Student: The target is exocyst complex component Sec8 from Rhabditina, possibly just one domain of it.

Target sequence: MVKFLKIISLFKEPVLDLGHDLQSFYQLLSSILSQSKLRYIFDGLGHLCASIFIHSSQHMPRLSDSAKKRVCRNIWGVQQRLSQITARREAELDRARAFFELLSHDTDRLMLLIPDRKSQFTSAELGHLITLSVRSNPTLANQHGALEQRLAQLSSILKEPV

Starting minibinder: SPFEDPENGKNEIMKIVREAIEAEKQRRIREGKLTPEGLEADREVIRMAEELITRFAAKLLYLMLGNV

The predicted pose of the binder on its target:
Amino acid sequence: MVKFLKIISLFKEPVLDLGHDLQSFYQLLSSILSQSKLRYIFDGLGHLCASIFIHSSQHMPRLSDSAKKRVCRNIWGVQQRLSQITARREAELDRARAFFELLSHDTDRLMLLIPDRKSQFTSAELGHLITLSVRSNPTLANQHGALEQRLAQLSSILKEPV
Amino acid sequence: SPFEDPENGKNEIMKIVREAIEAEKQRRIREGKLTPEGLEADREVIRMAEELITRFAAKLLYLMLGNV
């Protein structure tokens, strides 16, 4: 196993550790900040986490079906903990979960769903989604021109009125 | 692989996280929820909060990349 797994081993029990880290951050900051400043800092964190989840897709070579489910569970876990801290539903993380849930479809089905979703995601995000879908499909990942064809379809879809 | 060298992998993770934090600050400024003057008035507190958020985000990215 490569040095990458040594880095990952530093995050033992990652879901529980993330929830504990968020609570520890809240407790530390609450000891030195007014409630208005504390709320100010945490109000943006849901959007930040959602952006990180979605942009991390650029660094994934492929996702197995089990990995897609694990990612969605991790996003949900972060969403639940943040909602407890902020006392509201962190709806920005619904968008991140929707991004990865779209990968549960095969690539051709995904292309049919994109017109209904083009207002929900940026063109760059949709490009990353299609790229990851193609790389995760063994047939398409090895087929010459498969990705370029789907990215051309995306460009055509984005030119169409809603 | 960008993560064959542990130091290179850490630097790439931290770059992604810092760019995301800056984009979020700019978004909040555009939405009128944060002012440049407010940022300066609370500079030390904001820097400490950003450091803590950065450590959390780095753990999040390690988790995500370890699940693929």

All structures and binding effects here are computational predictions, not experimental measurements. What does D42N/K59M do to the binder?

Tutor: It is predicted to impair binding. Both mutations remove a charge from the binder's second helix, but neither design has a reliable pose, so contacts cannot explain the difference. The starting design remains the current lead.

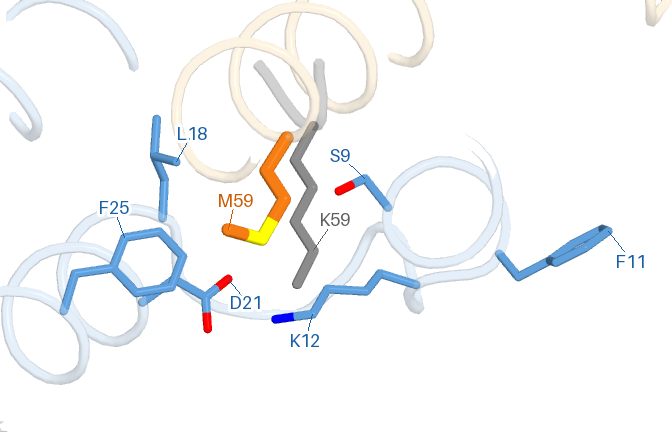
K59M near target Leu18 and Asp21, with the old side chain gray, the new one orange and target residues blue. These views use one predicted model apiece and draw its polar contacts as dashes; some don't hold up in repeat predictions, and the text doesn't count them.

Student: What about F3M/E4Q/I53V?

Tutor: Affinity is expected to stay about the same. Two mutations sit in the N-terminal loop and one trims a second-helix side chain. The pose is still uncertain, and none is kept.

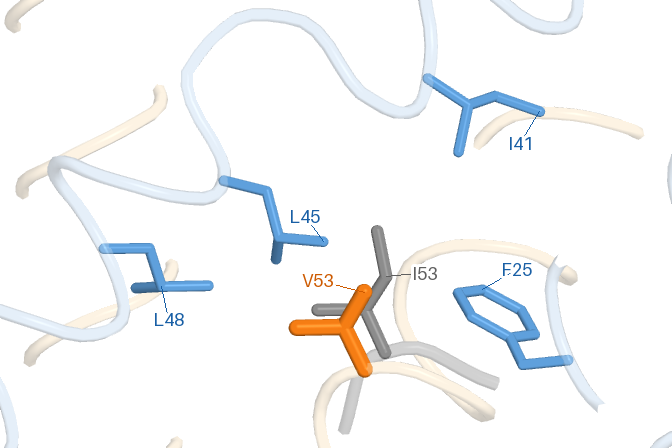
I53V with target Phe25, Ile41, Leu45 and Leu48.

Student: And P2I alone?

Tutor: No real change in binding is predicted. Replacing this loop proline frees the backbone but yields no dependable pose, so the starting design stays.

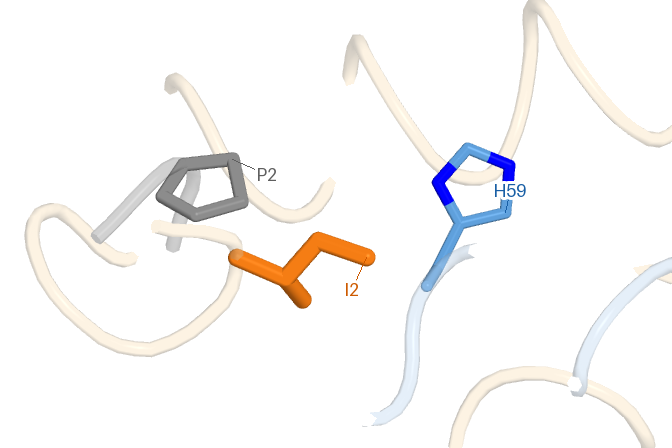
P2I beside target His59.

Student: How does P2I/I53Y/R55K fare?

Tutor: It is predicted to improve binding greatly and becomes the current lead. A defined pose appears, with binder Tyr53 lying against target Ile41, Gly44, Leu45 and Leu48 and hydrogen-bonding to the Ile41 backbone. Binder Ile2 meets target His59, while Lys55 has no steady partner. A broad ring covering a hydrophobic patch is the likeliest cause, though this variant doesn't isolate it.

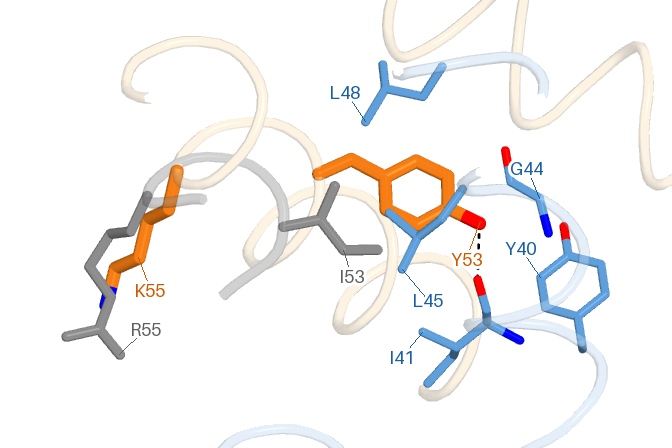
I53Y and R55K with target Tyr40, Ile41, Gly44, Leu45 and Leu48.

Student: What happens with I2P/I21V/Y53I?

Tutor: A large drop in affinity is expected, so the current lead stands. Binder Ile53 reaches only target Ile41, without the hydrogen bond, and Pro2 loses target His59. The pose shifts, bringing Val21 in the binder's first helix onto target Leu48. This fits a need for the ring at 53, though three positions change together.

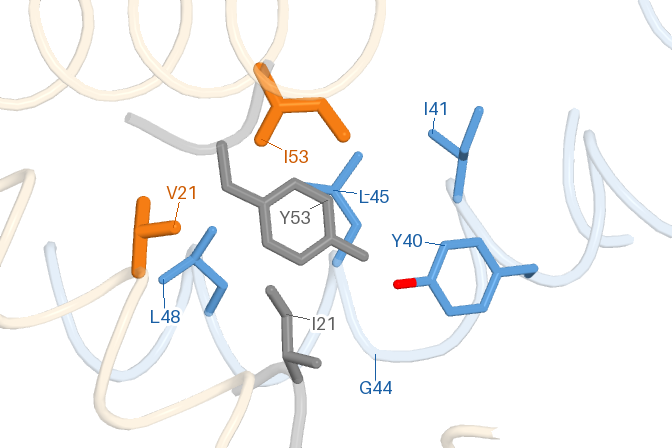
Y53I and I21V with target Ile41, Gly44, Leu45 and Leu48.

Student: What does A20E do?

Tutor: It is predicted to stabilize the complex greatly, and it is carried forward. Binder Ala20, in the first helix, rested on target Leu48. In a shifted pose, Glu20 lies against target Leu33 and forms a salt bridge with Lys37. Binder Phe3 gains target Tyr40 and Gly44, while binder Glu12 gives up target His55 and His59. The charge pair plausibly favors this new placement.

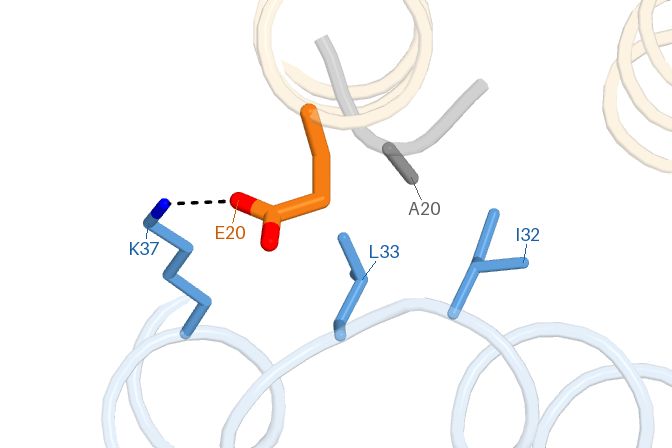
A20E with target Ile32, Leu33 and Lys37, the old binder overlaid on the new pose.

Student: And A57M/M64V, in the second helix?

Tutor: This pair is expected to enhance affinity and joins the current lead. Binder Met57 reaches target Leu48, where alanine had no steady contact. Val64 keeps only target Phe53, whereas Met64 also touched Ser56, Met60, Val71 and Phe100, and the binder's N-terminal loop loses hydrogen bonds. The new hydrophobic contact may outweigh those losses, but neither mutation is tested alone.

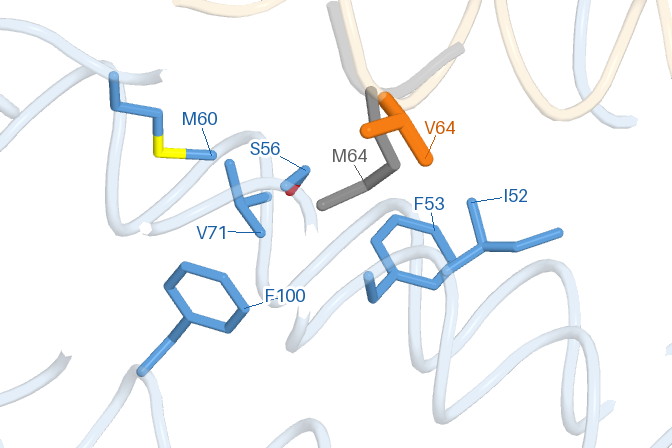
M64V with target Phe53, Ser56, Met60, Val71 and Phe100.

Student: What about E20I?

Tutor: Binding is predicted to be severely impaired, so Glu20 stays. The salt bridge to target Lys37 disappears and the pose moves, putting binder Ile20 against target Ser51, Ile52 and His55. Both alanine and isoleucine here settle on another part of the target, which suggests that the carboxylate helps set the binder's position.

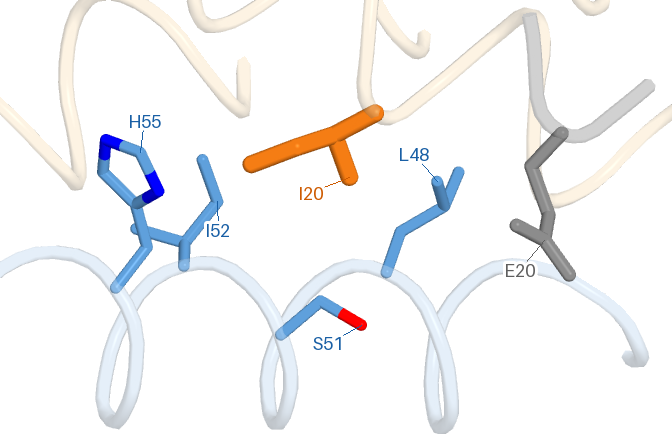
E20I with target Leu48, Ser51, Ile52 and His55, the old binder overlaid on the new pose.

Student: Does L34D matter?

Tutor: It is expected to leave affinity essentially unchanged and isn't adopted. Neither side chain in this loop between the binder's helices makes a lasting target contact, which probably explains why a charge is tolerated.

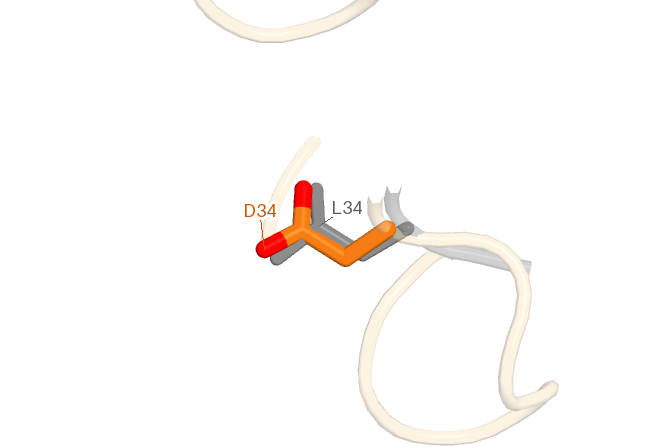
L34D, with no target residue close enough to be drawn.

Student: How about P6E/I21L/Y53W?

Tutor: That variant is predicted to destabilize the complex sharply and is dropped. In the current lead, binder Tyr53 sits on target Phe25 and Leu45; Trp53 keeps both and adds Leu48. Binder Leu21 still meets target Ile32, and Glu6, like the proline, only grazes target Leu48. Binder Val45 loses target Ile32, but the contacts don't explain so large a drop. The bulkier indole might fit poorly, or the other mutations might be responsible.

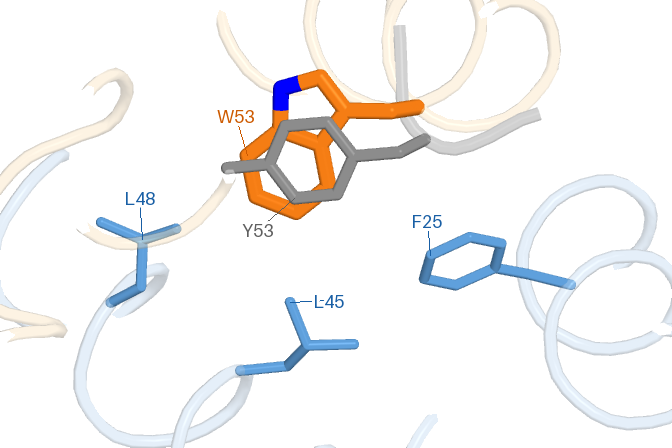
Y53W with target Phe25, Leu45 and Leu48.

Student: What comes of I2W/I21W/Y62L?

Tutor: It is expected to reduce affinity, so the current lead holds. Binder Trp2 gains packing on target Tyr40 and Gly44, with a hydrogen bond to Tyr40. However, Trp21 only brushes target Ile32, which isoleucine sat against, and Leu62 loses the tyrosine's contact with target Phe11. Binder Val17 and Leu60 also lose target Ile32 and Leu18, respectively. The losses along the helices may outweigh the gain in the loop.

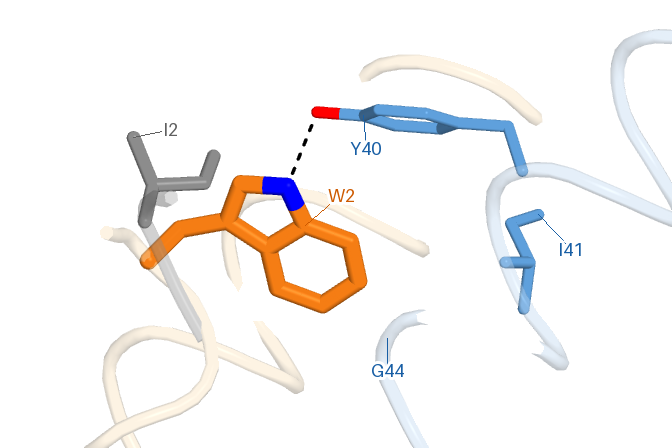
I2W with target Tyr40, Ile41 and Gly44.

Student: And P6I/K59R/L63F?

Tutor: Weaker binding is predicted, and it is set aside. Binder Ile6 settles onto target Ile52. Arg59 keeps the lysine's salt bridge to target Asp21 but loses Asp17 and Leu18. Phe63 keeps target Pro14 and trades Val15 and Asn74 for Leu18. Binder Tyr53 also loses target Leu45, so the larger side chains may disturb how the second helix sits.

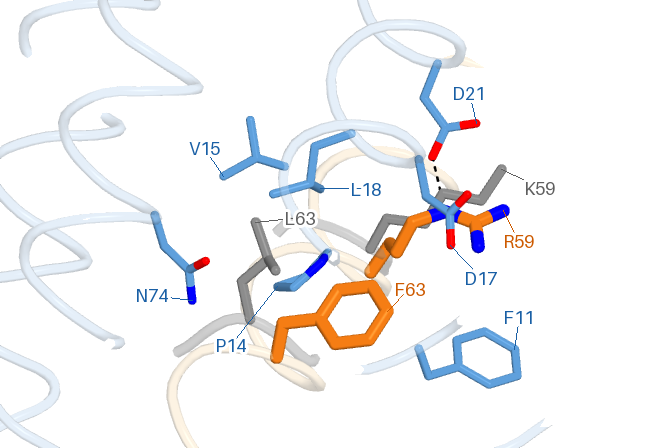
K59R and L63F with target Pro14, Val15, Asp17, Leu18, Asp21 and Asn74.

Student: What does Y53F do?

Tutor: The complex is predicted to be about equally stable, and Tyr53 is retained. Binder Phe53 still covers target Phe25 and Leu45 and adds Leu48. Since only the hydroxyl is removed, that group appears dispensable in this pose, where the ring supplies the contacts.

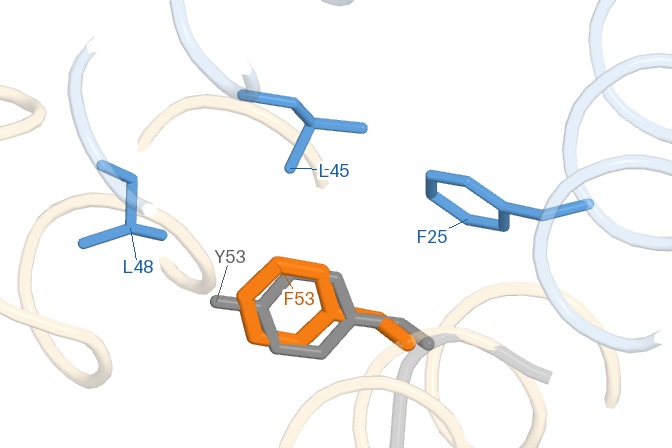
Y53F with target Phe25, Leu45 and Leu48.

Student: What about F3M by itself?

Tutor: Affinity is expected to hold steady, and the current lead is unchanged. Binder Met3 moves to target His47, leaving the phenylalanine's place on Tyr40 and Gly44, while binder Ile2 picks up target Ile41, Gly44 and Leu45. The loop seems able to rearrange and compensate. Binder Tyr62 loses target Phe11 with no evident net cost.

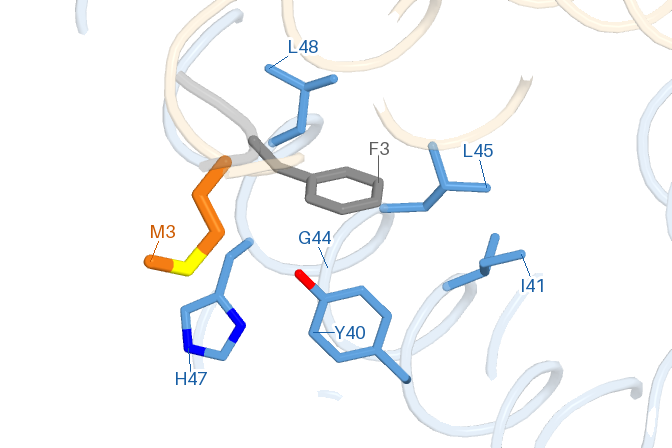
F3M with target Tyr40, Ile41, Gly44, Leu45 and His47.

Student: And M48E?

Tutor: It is predicted to have little effect on binding and isn't kept. In the binder's second helix, Glu48 rests on target Leu28 just as methionine did. Glutamate's methylene groups can probably supply that contact while its charge stays exposed to water.

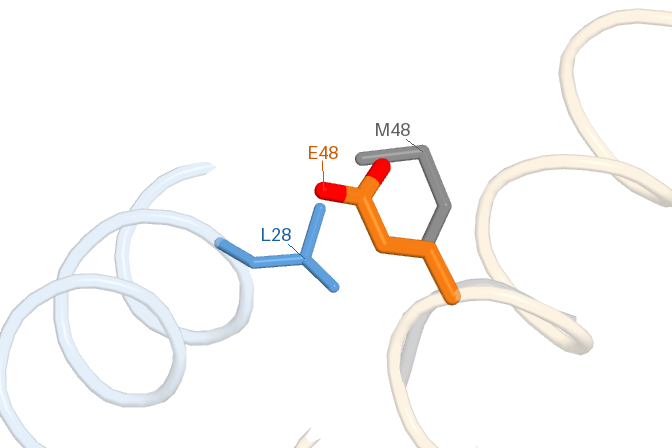
M48E beside target Leu28.

Student: How does K59H compare?

Tutor: No appreciable change in affinity is expected, so Lys59 stays. Binder His59 replaces the salt bridge to target Asp21 with a hydrogen bond, keeps Asp17 and Leu18, and adds Phe11. A polar partner for Asp21 that also packs against its neighbors seems sufficient, even without a full positive charge.

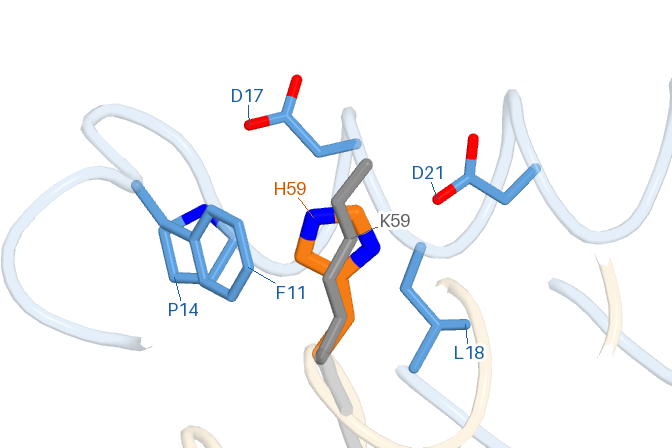
K59H with target Phe11, Asp17, Leu18 and Asp21.

Student: What happens with F3T/Y53I/V68M?

Tutor: It is predicted to impair binding substantially and is discarded. Binder Ile53 keeps target Phe25 but loses Leu45. At the binder's C-terminus, Met68 keeps target Met60 and swaps Leu63 for His59. Thr3 moves to target His47, as Met3 did without penalty, so losing the ring at 53 is the stronger suspect, though unproven. Binder Val17 and Val45 also lose target Ile32 and Leu28, respectively.

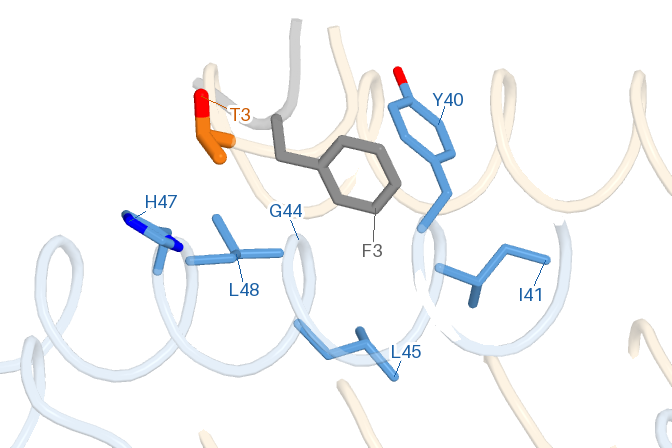
F3T with target Tyr40, Gly44 and His47.

Student: And E4K/D5E/Y53L?

Tutor: Affinity is expected to fall steeply, leaving the current lead in place. In the binder's N-terminal loop, Lys4 gains a backbone hydrogen bond to target Ser51, and Glu5, like the aspartate, only skims target Leu48. Binder Leu53 holds target Phe25 but not Leu45, and binder Ile16 and Val17 lose target Leu33 and Ile32, respectively. The loop charges could contribute, but the pattern suggests that a branched aliphatic side chain cannot replace the ring.

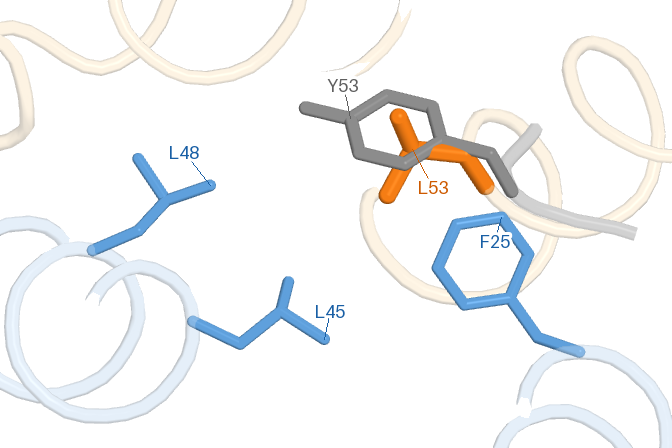
Y53L with target Phe25, Leu45 and Leu48.

Student: Which design comes out best overall?

Tutor: The one carrying P2I/A20E/I53Y/R55K/A57M/M64V. It has a confidently modelled interface and is predicted to bind far better than the start.

Its sequence is: SIFEDPENGKNEIMKIVREEIEAEKQRRIREGKLTPEGLEADREVIRMAEELYTKFMAKLLYLVLGNV

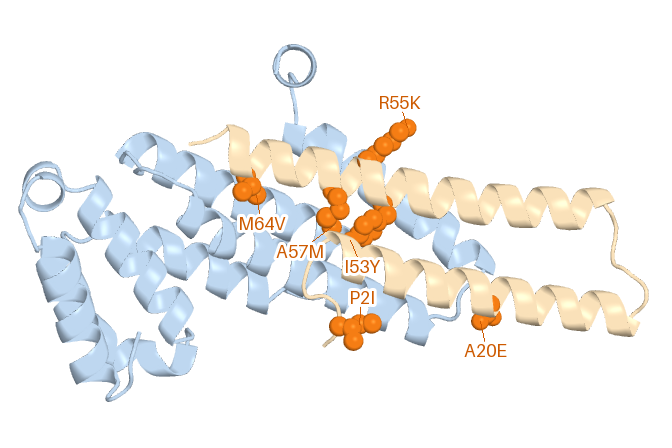
The whole final complex, with the target pale blue, the binder pale orange and side chains that differ from the start as orange spheres.

Student: So what does this target want from a binder?

Tutor: The predictions favor two helices covering a mostly hydrophobic surface, with well-placed polar partners. The clearest preference is glutamate at binder position 20, paired with target Lys37. Position 53 favors tyrosine or phenylalanine over target Phe25 and Leu45, and position 59 suits lysine or histidine facing target Asp21.

Around them, binder Ile13, Ile16, Val17, Ile21 and Val45 cover target Phe25, Leu28, Ile32, Leu33 and Ile41. Binder Phe56, Met57, Leu60, Leu63 and Val64 extend the hydrophobic contact over target Pro14, Leu18, Leu48, Cys49 and Phe53, though none is tested singly. Binder positions 3, 34 and 48 tolerate the single mutations tried.

The predictions disfavor alanine or isoleucine at binder position 20. With less certainty, because other mutations accompany them, they also disfavor isoleucine, leucine or tryptophan at 53 and bulkier side chains at 21 and 63.